# Mutating a minibinder against an NAD-dependent epimerase/dehydratase domain

The target is an NAD-dependent epimerase/dehydratase domain-containing protein from Mesangiospermae.

Target sequence: MAYELREGVYRQPGATKNGTRSLSPPNHERGDQRARELHTVQVPRTEEMSGAEKVVGVIGGSGYIASWLVKLLLLRGYTVRATVRDPSDPKKTGHLLALEGAKERLHLFKAELLEEGSFDSVVDGCECVFHTASPVLFSAADPQAELIDPALKGTLNVLRSCAKASSIKRVVVTSSMTAVLFSAKPLTSGIVIDETWHSDPEFCEKSKLWYMLSKTLAEKAAWEFAKEKGIDLVTINPGYVIGPILQPTVNLTVQTILNFINGAQTFPNTCYRFVDVRDVTLAHILAFENHSAHGRYCVVGEVIHCHDALQILRNLYPTLHLPEKCEDEKPFSSKYEISRKKAEALGVNFTPLEVSLRDTVECLKEKGFISI

Starting binder: MTKKERIEELFKEFEKLQKKLFKEFEKLEKKNGDDFDDDSFEFFDVFSFEMERFARQFRKLFAKE

Backbone model:
Amino acid sequence: MAYELREGVYRQPGATKNGTRSLSPPNHERGDQRARELHTVQVPRTEEMSGAEKVVGVIGGSGYIASWLVKLLLLRGYTVRATVRDPSDPKKTGHLLALEGAKERLHLFKAELLEEGSFDSVVDGCECVFHTASPVLFSAADPQAELIDPALKGTLNVLRSCAKASSIKRVVVTSSMTAVLFSAKPLTSGIVIDETWHSDPEFCEKSKLWYMLSKTLAEKAAWEFAKEKGIDLVTINPGYVIGPILQPTVNLTVQTILNFINGAQTFPNTCYRFVDVRDVTLAHILAFENHSAHGRYCVVGEVIHCHDALQILRNLYPTLHLPEKCEDEKPFSSKYEISRKKAEALGVNFTPLEVSLRDTVECLKEKGFISI
Amino acid sequence: MTKKERIEELFKEFEKLQKKLFKEFEKLEKKNGDDFDDDSFEFFDVFSFEMERFARQFRKLFAKE
Repeated sequence: MAYELREGVYRQPGATKNGTRSLSPPNHERGDQRARELHTVQVPRTEEMSGAEKVVGVIGGSGYIASWLVKLLLLRGYTVRATVRDPSDPKKTGHLLALEGAKERLHLFKAELLEEGSFDSVVDGCECVFHTASPVLFSAADPQAELIDPALKGTLNVLRSCAKASSIKRVVVTSSMTAVLFSAKPLTSGIVIDETWHSDPEFCEKSKLWYMLSKTLAEKAAWEFAKEKGIDLVTINPGYVIGPILQPTVNLTVQTILNFINGAQTFPNTCYRFVDVRDVTLAHILAFENHSAHGRYCVVGEVIHCHDALQILRNLYPTLHLPEKCEDEKPFSSKYEISRKKAEALGVNFTPLEVSLRDTVECLKEKGFISI
Repeated sequence: MTKKERIEELFKEFEKLQKKLFKEFEKLEKKNGDDFDDDSFEFFDVFSFEMERFARQFRKLFAKE
């Protein structure tokens, strides 16, 4: 049965991007993440002050990826306009306002994702808009009204505001590997997943994978709108994001690491698609700064079975009592591969998983969420 | 067990896990004092991870038909 979508009808736009210029990022300075320390972020040298005199918008600025994005944009010299739902809430703003460069170059704006026109003033004058926000609904009793419609509306509200702003050269949308992986294509040994893969709305609907469906349709709507209105759109499709946190509370993906440390009884029989938040953040920035960037970017550092990921943690922290039993007695799930080639060509130098896991745990220790 | 019965059993397990995840998210929201509003992106990645094994089983059940 064909999936039915409720979208506005868009005519094919005659808009074109005027002449493109390739701007190759200097990999040896931006991609060398091996020496990064948990609490040390170097101020970029003048040759890395790529954002000087440029204004960018970050939609949904208080979240995990977004706060790292604000941090690295400020360090590159950008003036950053970040949206938050409530600028007077210190839990949403304090970690942003404390960033280096924030006093001079960070400006917070109140915005509501589902309110049309809410982003008009923030995006006007920006050269790039990074859309990282997504509505979250904890109930799926009515998937159309509670997941799909809000995801589409939130995405289109941001893009409509961007379409009005003549200053914008590119929009970078944070999508997900969720919009890549969920189709009926068989995952046989030796398959390498890449940016040509698209989650299939019919498969998601038949499987009742409503969150995957909503994310998939939101990305599709973004591409259709951008084509119609002549917006230069790039998407970043990250995997399972880990690394140090900047916000005051442990976010959902990092909570997984904390749960294992805090006495989970078993580990899941599945693979993680881990990626470091700092690499995801760099991918967003390079998606703007590299003028040749186009299309979708899968941003996954390593696919690893949970058993093997826990072994890395045991080697790093021998005193931890990590789960030793699998959740079931079945053979371990097969690994597949996700191509890193497009993100590497963009200039991302993926952080080794051992480093990401160590930095995650060290951050949790420093913030008082665990005592080792 | 018929293919239809396997699909129904899989959906029951899926709905059970979904309810559990919603409870955990609700607890985190209340404890942290913030809701997971329009700046929380990882919810979809956590949900995607938890549902991947069901997606693998759905692929097998829907393949060859």

All structures and effects on binding here are computed predictions, not measurements.

## F14H+D37Y+V46E

Problem: Binder F14 rests on target K208 and L209, D37 forms salt bridges with target R85 and K92, and V46 sits against target Y240, L252 and T253. What does F14H+D37Y+V46E do?

Solution: Predicted binding is reduced, and the starting design remains the running best. The mutant has no reliable placement on the target. Losing the salt bridges or putting a charge beside L252 could be responsible, but the mutations cannot be separated.

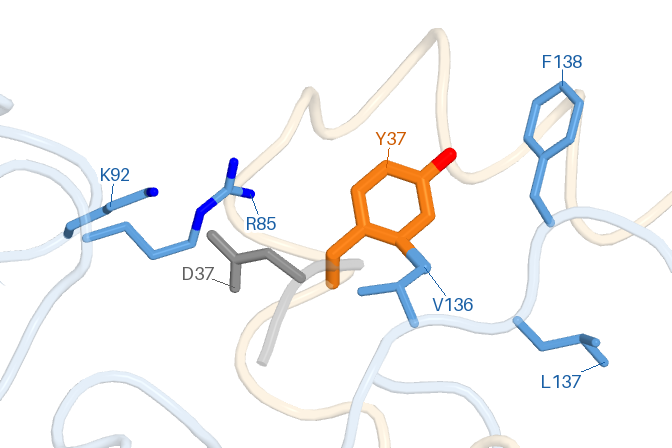
D37Y near target R85, K92 and V136, with the old side chain gray, the new one orange and target residues blue. The close-ups each come from a single predicted structure, whose polar contacts are dashed; some don't hold up in repeat predictions, and the text doesn't count them.

## G33W+E42H

Problem: Binder G33, in the loop, grazes target K91. E42 lies against target N251 and T253 and hydrogen-bonds to the L252 backbone. How does G33W+E42H fare?

Solution: It is expected to be a much weaker binder and is dropped. Its position is too uncertain to read contacts from. Tryptophan may restrict a loop that needs glycine's flexibility, or the histidine ring may fit poorly where the acid was.

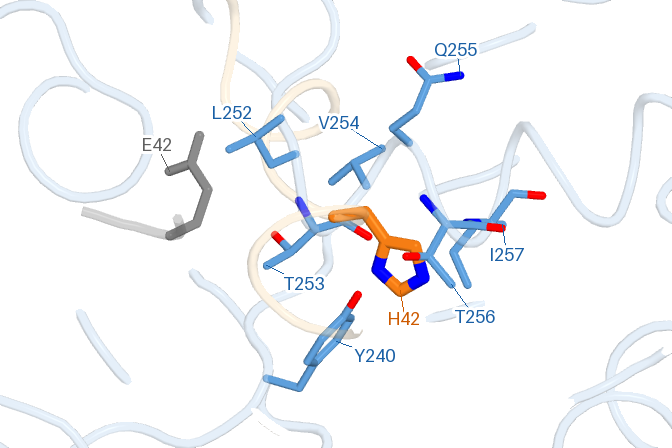
E42H with target Y240, L252 and T253.

## E15P

Problem: Binder E15, in the first helix, has no lasting contact with the target. What follows from E15P?

Solution: The modelled interaction gets far weaker, so E15 stays. No dependable complex emerges. Proline lacks the backbone NH needed within a helix, so it probably distorts the helix that presents binder F11 and F14.

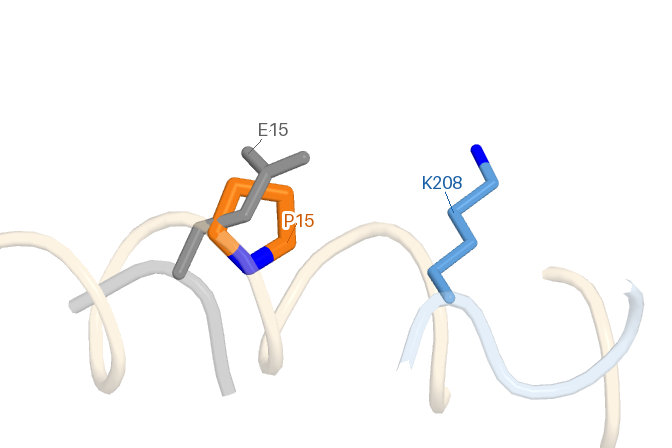
E15P and target K208.

## E42D+S48P

Problem: Binder E42 meets target N251, L252 and T253, while S48 touches target F182 and hydrogen-bonds to T178 and R273. What is the effect of E42D+S48P?

Solution: This mutant is a far poorer predicted binder and is set aside. It finds no convincing position on the target. Proline is the likelier cause, since it removes a hydroxyl and interrupts the main contact helix, though this pair alone cannot show that.

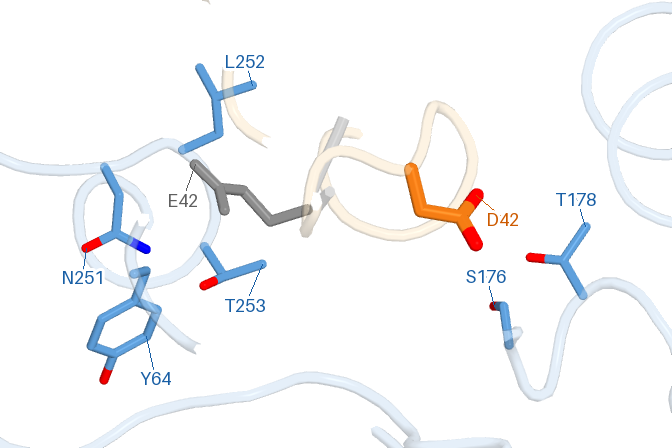
E42D among target Y64, N251, L252 and T253.

## S40P

Problem: Binder S40, early in the second helix, only brushes target S134 and V136. What happens with S40P?

Solution: The mutation is predicted to be harmful and is not kept. P40 rests on target S134, and binder E65 gains a salt bridge with target K206, but binder D37 loses its bridge to target R85. The rigid ring may shift the start of the helix.

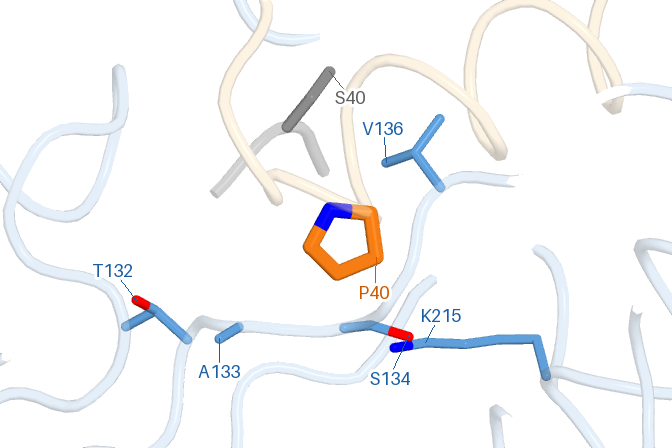
S40P beside target A133, S134 and V136.

## Q18E+E42T

Problem: Binder Q18 lightly touches target Y211, and E42 lies along target N251 to T253. How does Q18E+E42T compare with the running best?

Solution: Predicted binding is essentially unchanged, and the running best stands. E18 only skims target A140 and Y211. T42 keeps the packing on target N251 and T253 without the hydrogen bond to L252, suggesting that a small polar residue can stand in for glutamate.

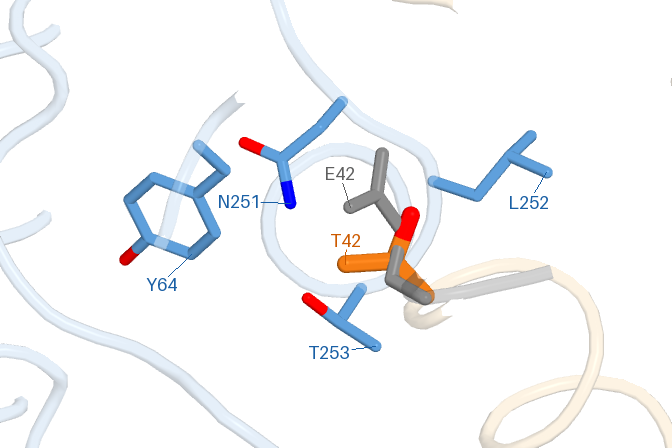
E42T with target Y64, N251, L252 and T253.

## F22Y+L28F+F62V

Problem: Binder F22 contacts target F138 and Y211, L28 contacts target Q255, and F62 covers target F203, K206 and S207. What comes of F22Y+L28F+F62V?

Solution: Predicted binding is sharply reduced, and none of these mutations is retained. The binder cannot be placed with confidence. An added hydroxyl at 22, extra bulk at 28 or the missing ring at 62 could each upset the packing.

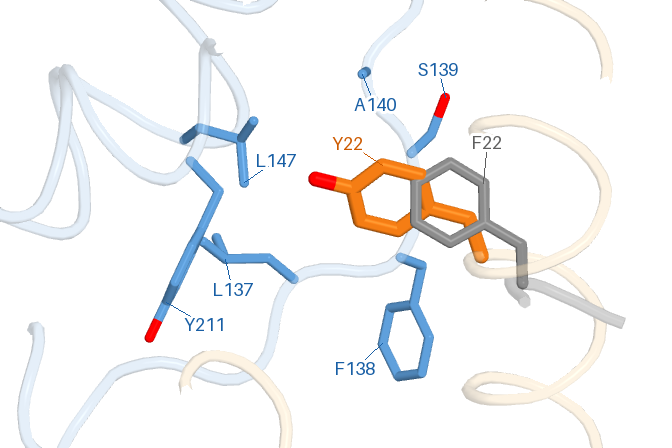
F22Y near target F138, S139, A140 and Y211.

## D38R+F44L

Problem: Binder D38 just reaches target R85, and F44 leans on target Y211 and K215. What does D38R+F44L change?

Solution: The modelled interaction gets weaker, so the pair is discarded. L44 keeps the same partners and R38 settles on target V136. However, binder D37 loses its bridge to target R85, and binder F25 leaves target F138. A positive charge near R85 may be unwelcome, though leucine could share the blame.

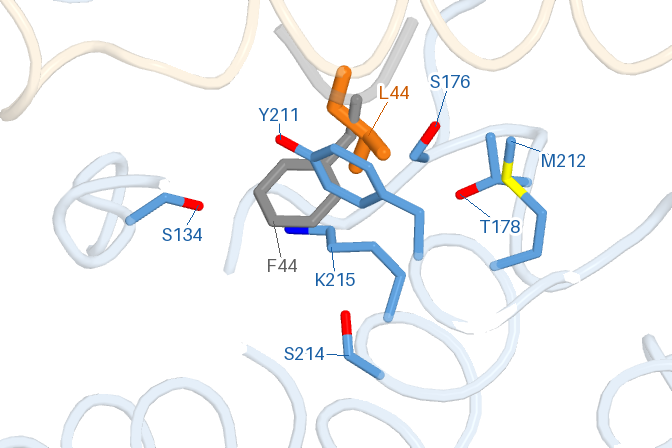
F44L facing target Y211, M212 and K215.

## E29R+E52D

Problem: Binder E29 has slight contact with target F138. E52 pairs with target R273 and hydrogen-bonds to Y336. What is the result of E29R+E52D?

Solution: The pair is predicted to be harmless but brings no clear gain and is not adopted. R29 makes no steady contact. D52 keeps the salt bridge and hydrogen-bonds to target T270 instead of Y336, so either acid seems adequate here.

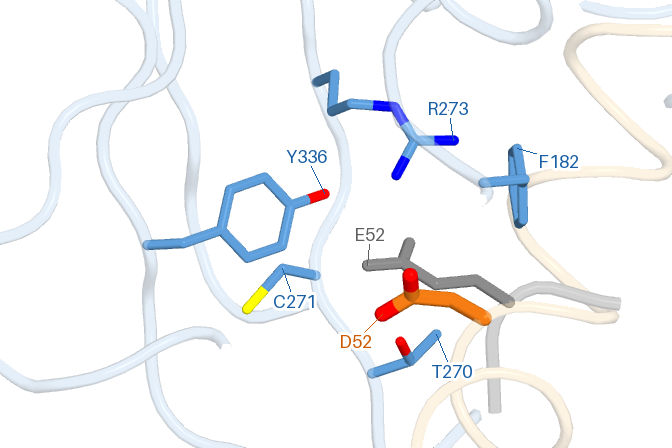
E52D with target T270, R273 and Y336.

## F44D+F62Y

Problem: Binder F44 lies against target Y211 and K215, and F62 against target F203, K206 and S207. How does F44D+F62Y perform?

Solution: Predicted binding is improved, and this mutant becomes the running best. D44 forms a salt bridge with target K215 and a hydrogen bond with Y211. Y62 still rests on target F203 and K206 while hydrogen-bonding to S207 and the K206 backbone. Both mutations plausibly satisfy polar groups that phenylalanine could only cover, but their shares are unknown.

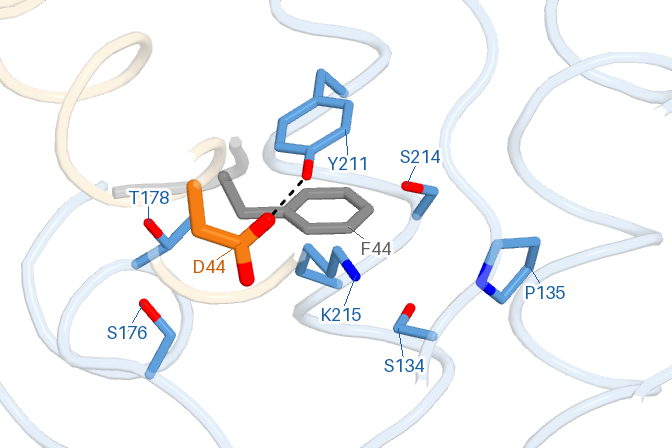
F44D among target S176, T178, Y211 and K215.

## E42D

Problem: In the running best, binder E42 touches target Y64, N251 and T253 and hydrogen-bonds to N251. What does E42D do by itself?

Solution: The mutant is expected to be a stronger binder and is carried forward. D42 hydrogen-bonds to the side chains of target N251 and T253 and the backbone of L252 and T253. The shorter acid apparently holds its carboxylate at a better distance from this segment. This also points to proline as the trouble in E42D+S48P, although the background differs.

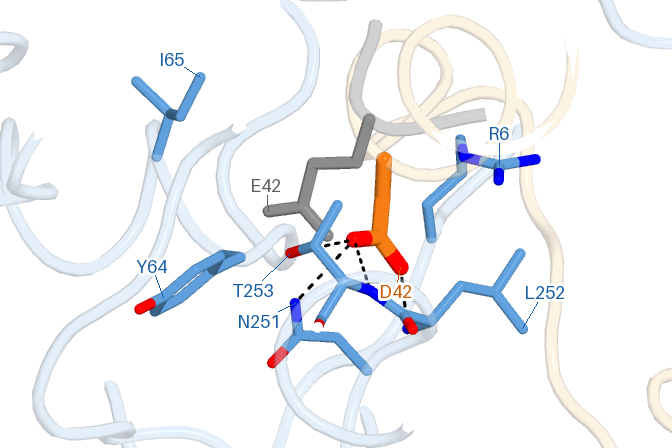
E42D alongside target Y64, N251, L252 and T253.

## F58L

Problem: Binder F58 rests on target S207. What is the consequence of F58L?

Solution: Predicted binding stays about the same, and F58 is retained. L58 touches the same serine, so this contact does not seem to need an aromatic ring.

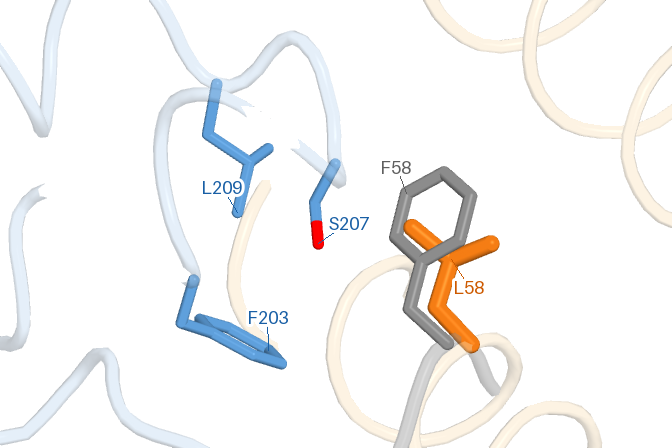
F58L near target F203, S207 and L209.

## R59H

Problem: Binder R59 hydrogen-bonds to the backbone of target L181, S183 and K185 and lies on A184 and F203. How does R59H turn out?

Solution: It is predicted to be very harmful, so arginine stays. H59 still bonds to the target backbone at S183, A184 and K185, but no longer at L181. Binder R56 and Y62 also lose hydrogen bonds to target T270 and S207. Arginine's reach and charge may suit this loop better, though the contacts do not fully explain so large a drop.

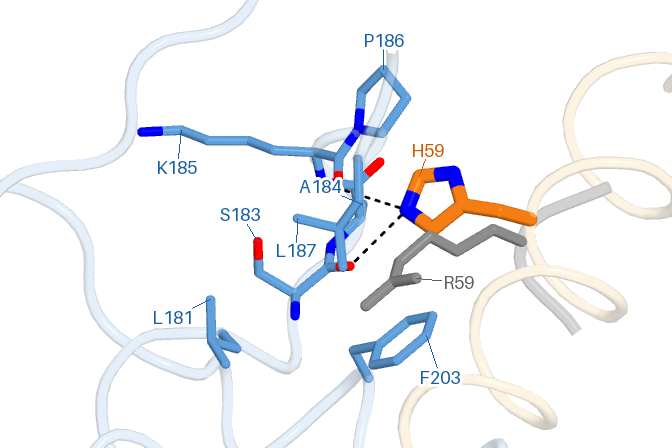
R59H with target L181, S183, A184, K185 and F203.

## F14L+S40G

Problem: Binder F14 sits on target K208 and L209, and S40 now hydrogen-bonds to the backbone of target S134. What does F14L+S40G bring?

Solution: The mutant is a better predicted binder and takes over as the running best. L14 keeps both partners, while G40 only grazes target S134 and Y211. Elsewhere, binder F22 gains contact with target L137, and binder S48 bonds to target T178. Smaller side chains may let the helices settle differently, but neither mutation can be credited alone.

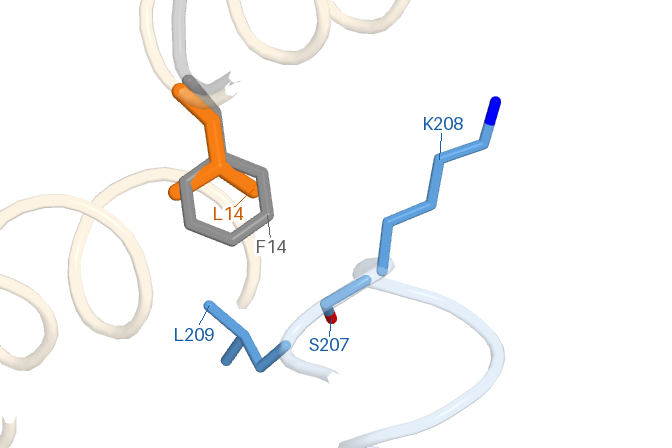
F14L beside target S207, K208 and L209.

## F47G+F49M

Problem: Binder F47 packs against target Y211 and M212, and F49 against target Y240, P268, T270, C271 and Y272. What happens with F47G+F49M?

Solution: The modelled interaction gets much weaker, and both phenylalanines stay. G47 hardly reaches target M212. M49 keeps target Y240 and Y272 and adds R273, but loses P268, T270 and C271. Lost hydrophobic packing is the likely cost, and glycine in mid-helix may also loosen the fold.

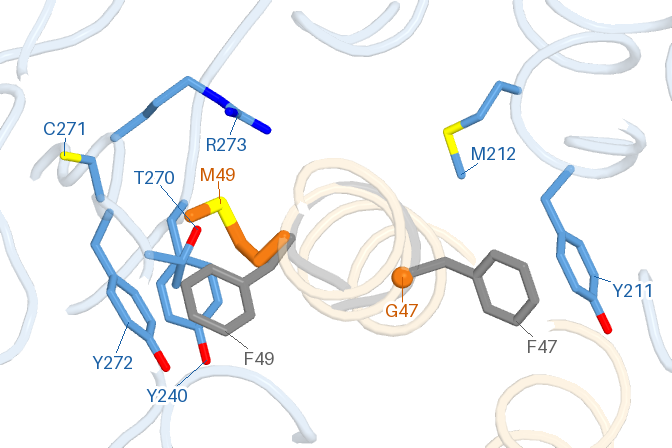
F47G+F49M with target Y211, M212, Y240 and Y272.

## E15Q+E29L+F41Q

Problem: Binder E15 has no steady target partner, E29 touches target F138, and F41 contacts target T132, S134, T174 and S175. What is the effect of E15Q+E29L+F41Q?

Solution: Predicted binding is improved, making this the new running best. Q15 remains off the interface, L29 packs on target F138 and L252, and Q41 meets target I65, T174 and P238. Leucine probably suits its hydrophobic neighbours better than an acid, and glutamine may suit a partly polar pocket, but the gain belongs to the set.

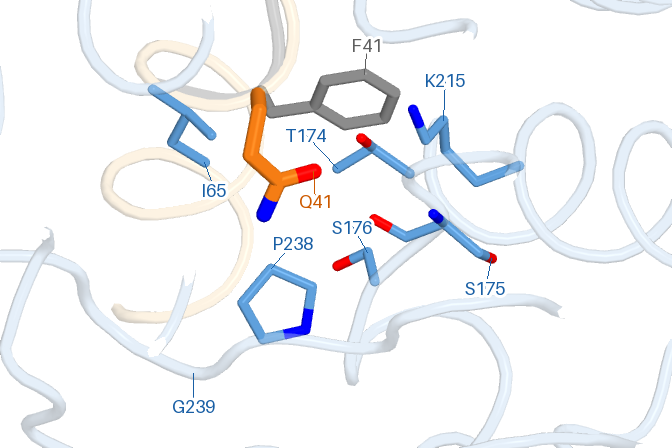
F41Q among target I65, T174, S175 and P238.

## The overall best design

The best design carries F14L+E15Q+E29L+S40G+F41Q+E42D+F44D+F62Y. It is expected to be a much stronger binder than the start, and its interface is modelled with confidence.

Its sequence: MTKKERIEELFKELQKLQKKLFKEFEKLLKKNGDDFDDDGQDFDDVFSFEMERFARQFRKLYAKE

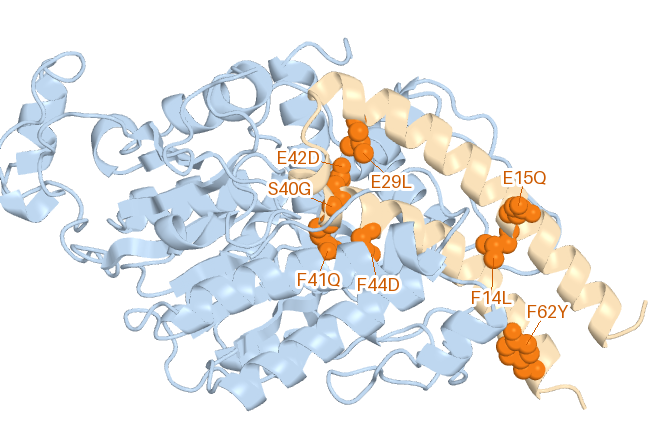
The whole final complex, with the target pale blue, the binder pale orange and side chains that differ from the start as orange spheres.

## What this target wants from a binder

The predictions favor hydrophobic packing around a polar centre. Binder F47 covers target Y211 and M212, while V46 and F49 meet target Y240. Binder F22, F25, L29 and F36 surround target F138, and leucine suffices at binder positions 14 and 58.

At the polar centre, the best-supported choice is binder D42 against target N251 to T253. Binder D44 beside target K215, Q41 near target T174 and Y62 at target K206 and S207 also look suitable, though each arrives with other mutations. The models further favor keeping an acid at 37 for target R85 and arginine at 59 for the target's L181 to K185 loop.

The predictions argue against proline in either helix, histidine at 59, removing the rings at 47 and 49 together, and changes that pull binder D37 away from target R85.